The surface this binder covers is a patch of helices and strands, where hydrophobic side chains lie among polar and positively charged ones, together with a stretch near the N-terminus. It belongs to an Mce-associated membrane protein from Actinomadura.

Target sequence: MRASIKQRARRTSASSERRTGREPSPRRGKHFADTGTGERGATKRRGRGMVGWALVVAAVVFLGWSSWAVWQDGSGEQSGPDRTRDVVLNSARQQISALNTMDPAQVDAGLRAWLDASTGPLREQLERDAAQNRVKIGRSTTSAAATVTGVAVTSLDVRAGKAKVIASVQVKLTLRGGSPTLQRKRFEAGTARTASGWRLESVTAIPAGAR

Starting minibinder, 94 residues: DELDFDPTEFSLEELAEYFREYPGEEGMEAFVYLYEKDPQKALKLLNKLYQENEEEFYEFMEYIKREYKKKYPGKSKDLMDFLFFLMIMIGIFR

Co-folded model of the target and the binder:
């Protein structure tokens, strides 16, 4: 029994309908100058120069708040496993993003980022493959850029310096001159503490149909 | 060889069904034609195959990796470079 595609091929050869671009109508509330018949171009931005200090103060407060959250020694709760879990999450997010990112125009930087994100068996694999990967990736017209959409620690052994995380990632695969194609990936990663911080030692894809 | 249909005229779902039914030489012929005419659609198809059935995806990729140069010795390496990039990015996580 032949596939329906072959049956259709003879009938559709004449209609090569390129999608005529539909003129999108991006509409949003457009507003005229409200009061004032003249141009109220006097931006009611409250004194850009003086407001700059307010923005600087806000930035300092935000950085202080962020540093306080990280530094928090009132974090008696942050000592031990909870603090370590947060460190693992933050490092895994960055490292998983790095492993799913590659710009062929900057292949050496990408391969270095992969090695920097890894340790143990994963790093050994990447080192073994690096010369071949450099050549094959450098020829590519496809690039990958990643966004980690979720990460969670599924096990943590602080004493052994080992952890497991599960992650979800959206990868934009872009052919030169084309638009991105979105790929979703889920995987489990093993991490280990090293002298330079936590690094990924293994990654294993979770099949999309697995639950 | 010559296809008796134009893969660029079919939906990704129809093409995925075709590759499930004809995963060998006929599938490779259709995919090579698709890649040469519409590489963006070829990428979308591979992504769909990967998302729907990783084992079939890997078998198809391994078939092409093994058989492409034998059948198309004079063709450009662009398709293989494209497939190798995808295999590298995916293979890190195997």
């Amino acid at each position: 029994m032949r596939a329906s595609i072959k049956q259709r091929a003879r009938r559709t050869s004449a209609s090569s309908e390129r999608r005529t671009g539909r003129e999108p109508s991006p509409r949003r509330g457009k507003h005229f100058a409200d009061t004032g018949t003249g141009e109220r171009g006097a931006t009611k931005r409250r004194g850009r120069g003086m407001v700059g200090w307010a923005l600087v103060v806000a930035a300092v407060v935000f950085l202080g708040w962020s540093s306080w959250a990280v530094w928090q020694d009132g974090s008696g709760e942050q000592s031990g496993p909870d603090r370590t879990r947060d460190v693992v999450l933050n490092s895994a997010r960055q490292q998983i993003s790095a492993l799913n990112t590659m710009d062929p125009a900057q292949v050496d930087a990408g391969l270095r980022a992969w090695l920097d994100a890894s340790t143990g068996p994963l790093r050994e694999q990447l080192e073994r493959d690096a010369a071949q990967n450099r050549v094959k990736i450098g020829r590519s017209t496809t690039s990958a850029a990643a966004t980690v959409t979720g990460v969670a620690v599924t096990s943590l052994d602080v004493r052994a310096g080992k952890a497991k995380v599960i992650a979800s990632v959206q990868v934009k695969l872009t052919l030169r001159g084309g638009s991105p194609t979105l790929q979703r990936k889920r995987f489990e990663a093993g991490t280990a503490r090293t002298a330079s911080g936590w690094r990924l030692e293994s990654v294993t894809a979770i099949p999309a149909g697995a639950r | 060889d010559e296809l008796d249909f134009d893969p660029t005229e079919f939906s990704l779902e129809e093409l995925a069904e075709y590759f499930r039914e004809y995963p060998g030489e006929e599938g490779m012929e259709a995919f090579v034609y698709l890649y040469e005419k519409d590489p963006q659609k070829a990428l979308k198809l591979l992504n769909k195959l990967y998302q729907e059935n990783e084992e079939e995806f890997y078998e198809f990729m391994e078939y092409i990796k093994r058989e492409y140069k034998k059948k198309y010795p004079g063709k450009s390496k662009d398709l293989m470079d494209f497939l190798f990039f995808l295999m590298i990015m995916i293979g890190i996580f195997r």

All structures and binding changes described here are computed predictions, with nothing measured in the lab. Each mutant is made from the running best binder and compared with it.

What happens when the binder's phenylalanine 5 changes to tyrosine and phenylalanine 85 to asparagine? Predicted affinity decreases. Phe5, in a loop, originally rests against target Lys6 and Ala9, while Phe85, in helix 5, nestles among target Met102, Ile137, Ser140, Thr142, Ser143 and Ala144. The mutant cannot be placed reliably on the target. A small polar amide probably replaces that ring poorly, though either mutation could be responsible.

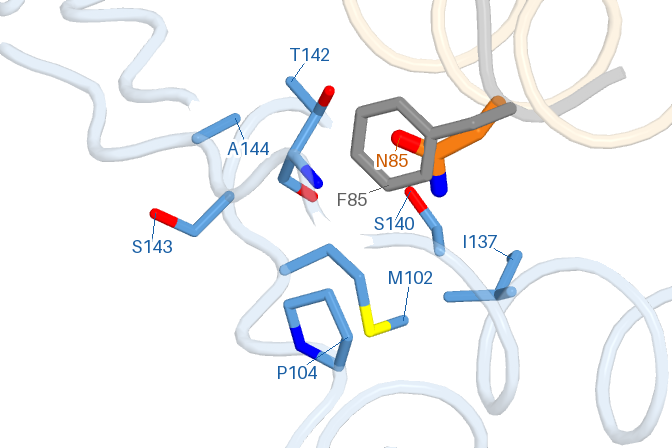
Phenylalanine 85 to asparagine, with the old side chain gray, the new one orange, and target residues including Met102 and Ile137 blue. The close-ups each come from a single predicted structure, whose polar contacts are dashed; the discussion ignores those that don't recur across predictions.

How does the binder fare with leucine 43 to glutamine and isoleucine 92 to leucine? It ranks lower. In helix 3, Gln43 gains hydrogen bonds to target Thr181 and the Leu173 backbone but gives up leucine's contact with Leu175. In helix 5, Leu92 keeps target Trp114 but loses Leu126, and binder Ile88 parts from target Asn133. The new hydrogen bonds may not repay the lost packing.

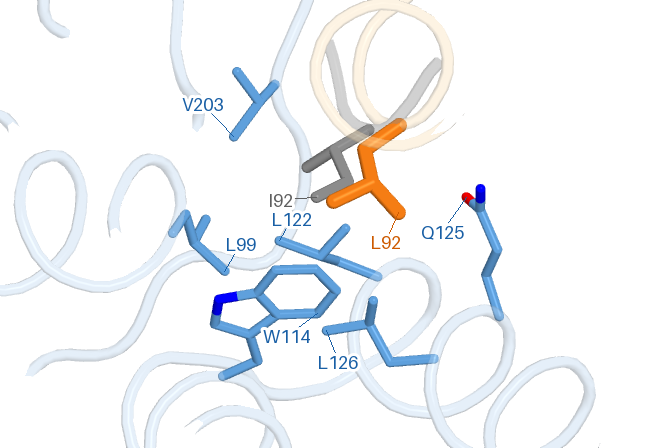
Isoleucine 92 to leucine, near target Trp114, Leu122 and Leu126.

What about glutamate 54 to aspartate with isoleucine 88 to histidine? This pair is expected to hurt badly. Glu54, in helix 4, has no lasting contact with the target, whereas Ile88, in helix 5, lies against target Trp114, Asn133, Lys136 and Ile137. No dependable complex emerges, and the likelier suspect is the polar ring replacing a compact hydrocarbon.

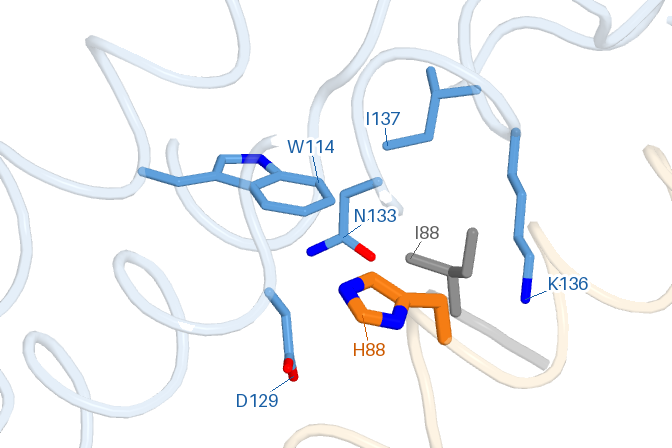
Isoleucine 88 to histidine, with target Trp114, Asn133, Lys136 and Ile137.

What does methionine 89 to tyrosine do on its own? The mutant is predicted to bind far more weakly. Met89, in helix 5, fits against target Asn100, Met102 and Trp114, and with tyrosine the binder's placement becomes uncertain. A flexible, nonpolar chain can plausibly follow contours that a rigid ring cannot.

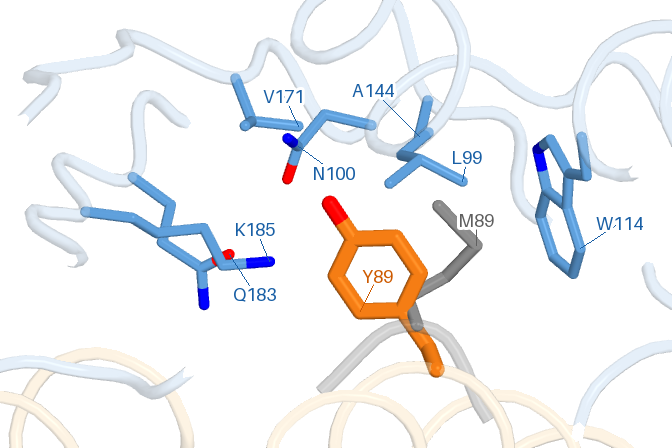
Methionine 89 to tyrosine, overlaid on the earlier pose beside target Leu99, Asn100 and Trp114.

And phenylalanine 5 to methionine together with methionine 89 to arginine? Predicted affinity drops sharply. No reliable arrangement replaces the old contacts of Phe5 with the target's N-terminal helix or of Met89 around target Trp114. Arginine is flexible too, but its charge would be costly to bury, although the loop mutation may also contribute.

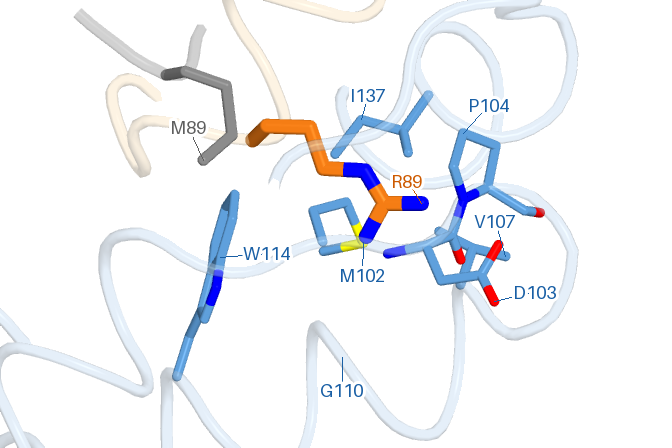
Methionine 89 to arginine, overlaid on the earlier pose near target Met102, Trp114 and Ile137.

How does glycine 91 to serine compare? It ranks about the same and is not kept. Gly91, in helix 5, only grazes target Gln125, and the mutant makes a backbone hydrogen bond with that residue. Such a bond may do little more than replace one to water.

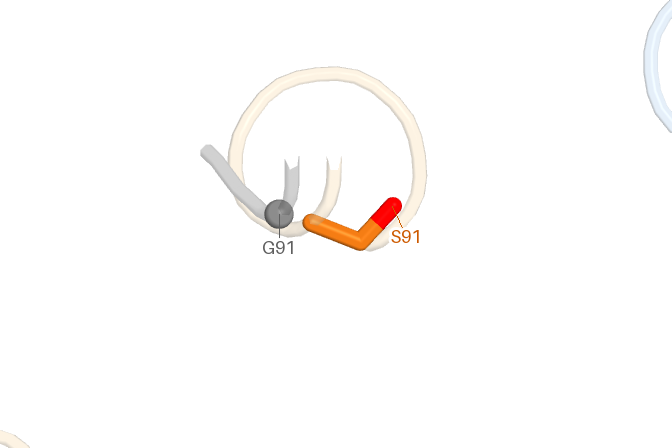
Glycine 91 to serine, with no target residue near enough to be drawn.

What follows from phenylalanine 85 to leucine? The mutant ranks far lower. The ring's packing between target Met102, Ile137 and the stretch around Thr142 gives way to an uncertain binding mode. Since both leucine and asparagine appear in lower-ranked mutants, the site seems to need the ring's size and shape as well as its hydrophobicity.

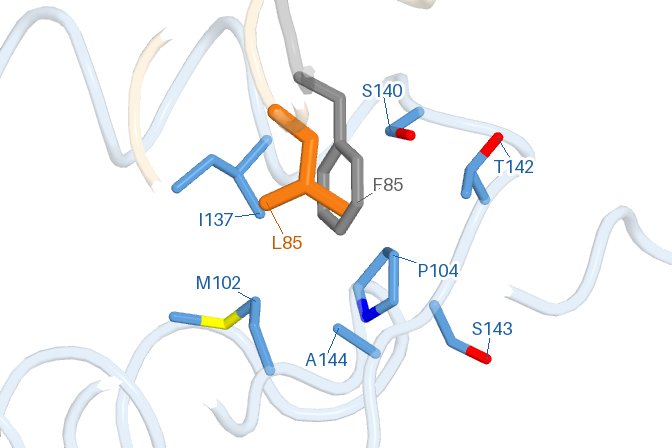
Phenylalanine 85 to leucine, among target Met102, Ile137, Thr142 and Ala144.

Where does isoleucine 88 to tryptophan leave the design? It is expected to bind much more weakly. Isoleucine sits between target Trp114 and the helix bearing Ile137, while the mutant finds no convincing fit. As with histidine, a ring may be too bulky for this space.

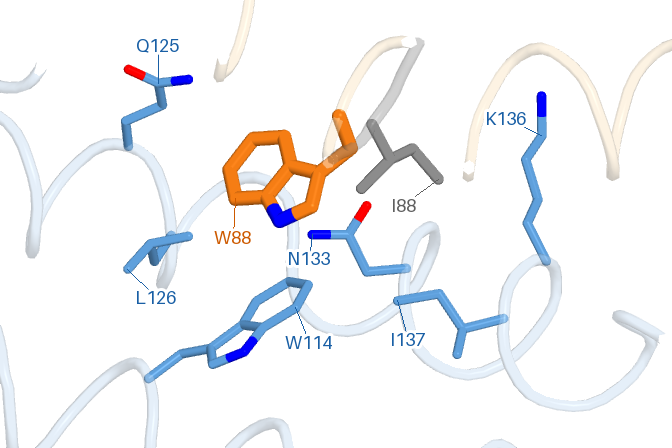
Isoleucine 88 to tryptophan, beside target Trp114, Leu126, Asn133 and Ile137.

What is the effect of glutamate 21 to valine with proline 39 to asparagine? Predicted affinity decreases greatly. Glu21, in helix 1, only brushes target Met1, Arg2 and Ala3, and Pro39, in helix 3, hardly reaches target Leu175. The mutant has no trustworthy placement, which these faint contacts do not explain.

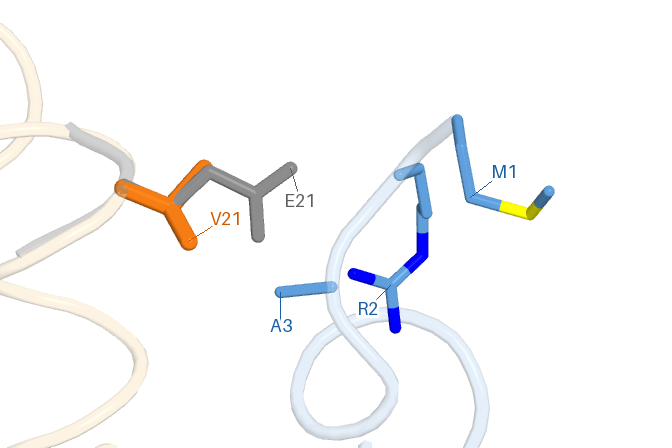
Glutamate 21 to valine, overlaid on the earlier pose with target Met1, Arg2 and Ala3.

What comes of phenylalanine 10 to tyrosine? The mutant is predicted to bind more tightly and becomes the running best. This loop residue moves from target Ile5, Arg8 and Ala9 to Ala9 and Ser13, a more polar setting that may suit a hydroxyl. Elsewhere, binder Met89 gains packing with target Ala144 and a backbone hydrogen bond with Lys185, and binder Phe84 reaches target Gln132. Binder Tyr18 and Ile88 lose some contacts, so the benefit may reflect a wider resettling.

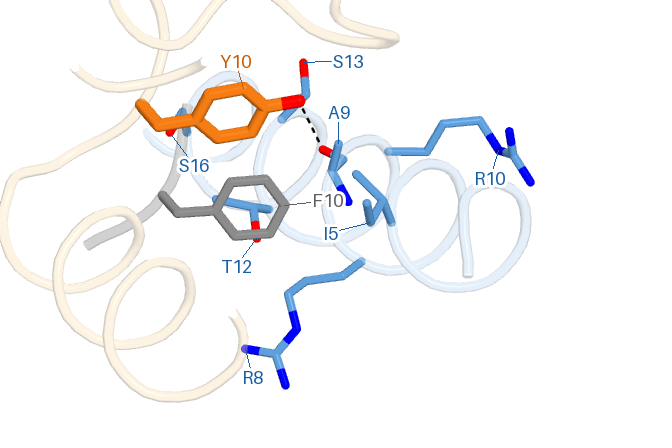
Phenylalanine 10 to tyrosine, alongside target Ile5, Arg8, Ala9 and Ser13.

With Tyr10 in place, how do asparagine 47 to histidine and phenylalanine 93 to leucine perform? They are expected to hurt severely. Asn47, in helix 3, hydrogen bonds to target Gln183 and the Leu182 backbone, while Phe93, in helix 5, only skims target Ala205 in the running best. The mutant's position is unresolved. Histidine may fail to reproduce the amide's bonds, but the two mutations cannot be separated.

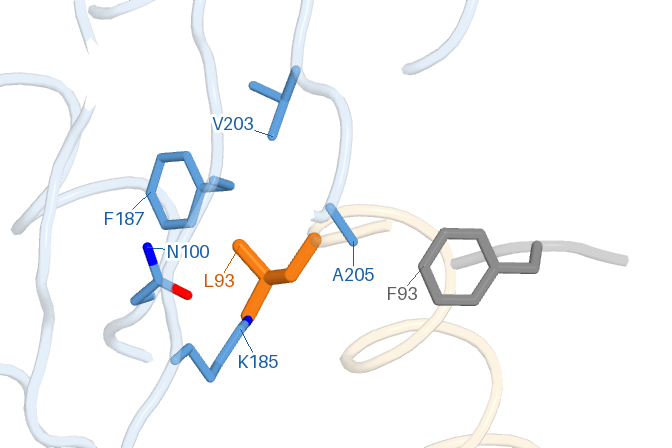
Phenylalanine 93 to leucine, overlaid on the earlier pose near target Phe187, Val203 and Ala205.

What about glutamine 40 to asparagine? This mutant ranks lower. Gln40, in helix 3, touches target Leu175 and hydrogen bonds to Thr181 and the Ser179 backbone. Asn40 merely rests on target Gly178, and the binder shifts. The same amide on a shorter arm apparently cannot reach those partners.

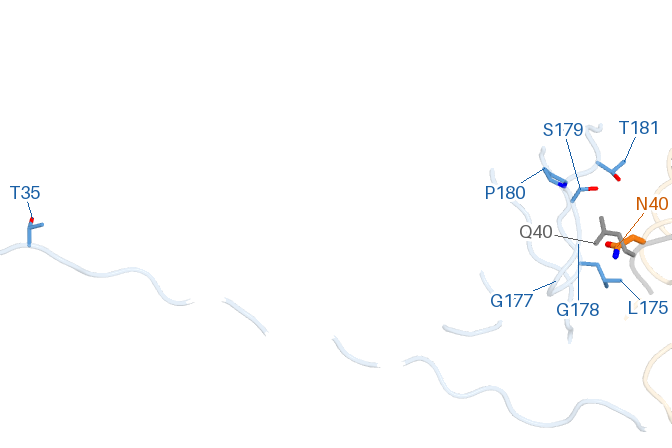
Glutamine 40 to asparagine, with target Leu175, Gly178, Ser179 and Thr181.

How does the design respond to tyrosine 22 to tryptophan plus methionine 89 to serine? Predicted affinity falls steeply. Tyr22, in a loop, lies on target Met1 and Ile5, and Met89 on target Asn100, Met102, Trp114 and Ala144. The mutant yields no credible complex. Serine probably leaves methionine's space unfilled, consistent with the other losses at that position, though Trp22 may share the blame.

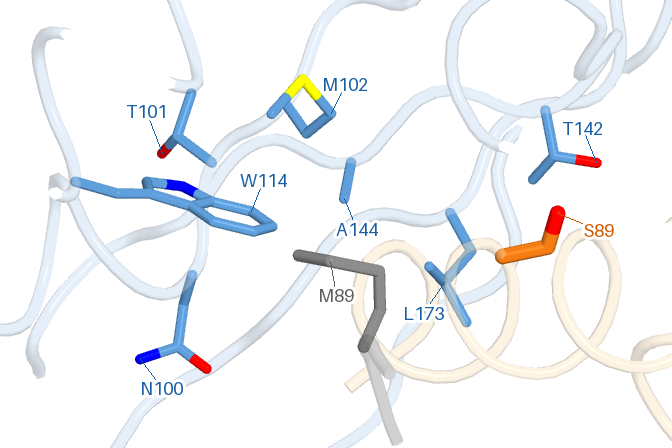
Methionine 89 to serine, overlaid on the earlier pose among target Asn100, Met102, Trp114 and Ala144.

What results from tyrosine 50 to glutamine with phenylalanine 84 to serine? The pair is expected to help, and both join the running best. Tyr50, in helix 3, leans on target Gln183, whereas Gln50 just grazes Lys185. Phe84, in helix 5, covers target Gln132 and Lys136, whereas Ser84 only brushes Lys136. The binder shifts, forming a salt bridge from its Asp78 to target Arg176 and adding packing through its Phe82 and Ile88, while its Gln40 and Asn47 lose some hydrogen bonding. Removing bulky rings from polar surroundings may let the helices settle differently, but neither mutation can be credited alone.

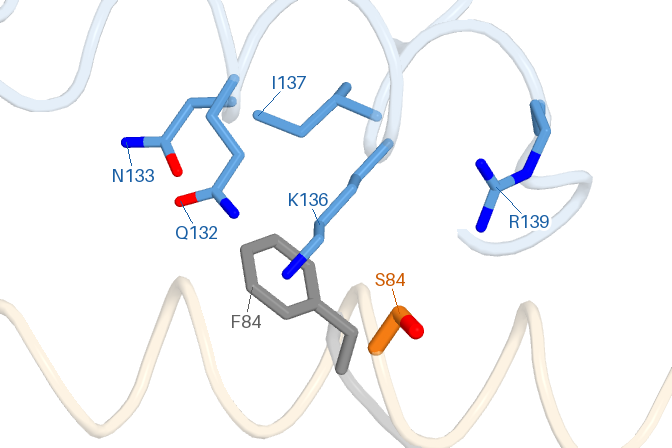
Phenylalanine 84 to serine, near target Gln132, Lys136 and Arg139.

And phenylalanine 57 to alanine with isoleucine 88 to valine? Predicted affinity increases, and both mutations are kept. Position 57, in helix 4, has no stable target contact before or after. Val88 retains isoleucine's partners, target Trp114, Asn133, Lys136 and Ile137, suggesting that a smaller branched hydrocarbon suffices. The binder shifts again: its Glu26 forms a salt bridge with target Lys6, and its Asn47 hydrogen bonds to target Gln183 and the Leu182 backbone. Binder Gln40 loses its bond to target Ser179, and some packing goes too. Which mutation drives the gain is unclear.

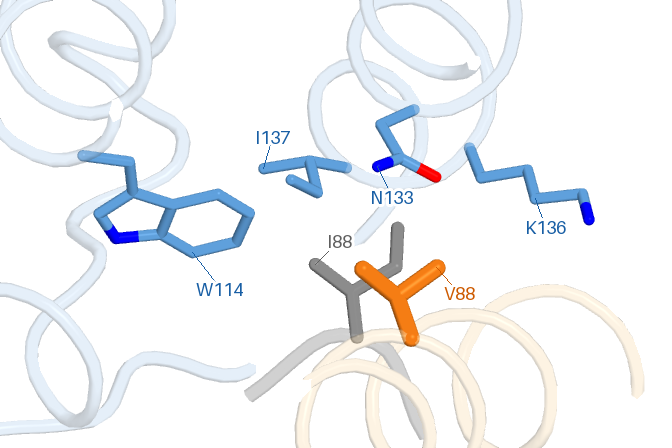
Isoleucine 88 to valine, with the old binder overlaid on the new pose beside target Trp114, Asn133, Lys136 and Ile137.

This last mutant is the best overall, ranking far higher than the start, with a confidently predicted interface. It carries Tyr10, Gln50, Ala57, Ser84 and Val88.

Final sequence: DELDFDPTEYSLEELAEYFREYPGEEGMEAFVYLYEKDPQKALKLLNKLQQENEEEAYEFMEYIKREYKKKYPGKSKDLMDFLSFLMVMIGIFR

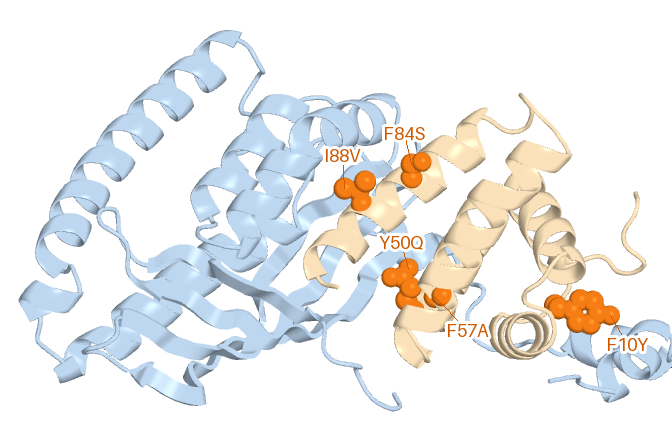
The whole final complex, with the target pale blue, the binder pale orange, and side chains that differ from the start as orange spheres.

Against this target, the predictions favor a closely fitted hydrophobic face on binder helix 5: an aromatic ring at 85, a compact branched side chain at 88 and flexible methionine at 89, gathered around target Met102, Trp114 and Ile137. Binder Ile92 and Phe93 extend that face. Along the target's strands, they favor leucine at 43 and a hydrogen-bonding amide at 47, with glutamine preferred to asparagine at 40, although the evidence for 43, 47, 92 and 93 comes from paired mutations.

Around this core, the predictions favor tyrosine at binder position 10 and, taken together, smaller polar residues at 50 and 84, in a pose where acidic side chains meet target Lys6 and Arg176. They argue against shrinking Phe85, putting a ring at 88, or trading Met89 for something rigid, charged or tiny.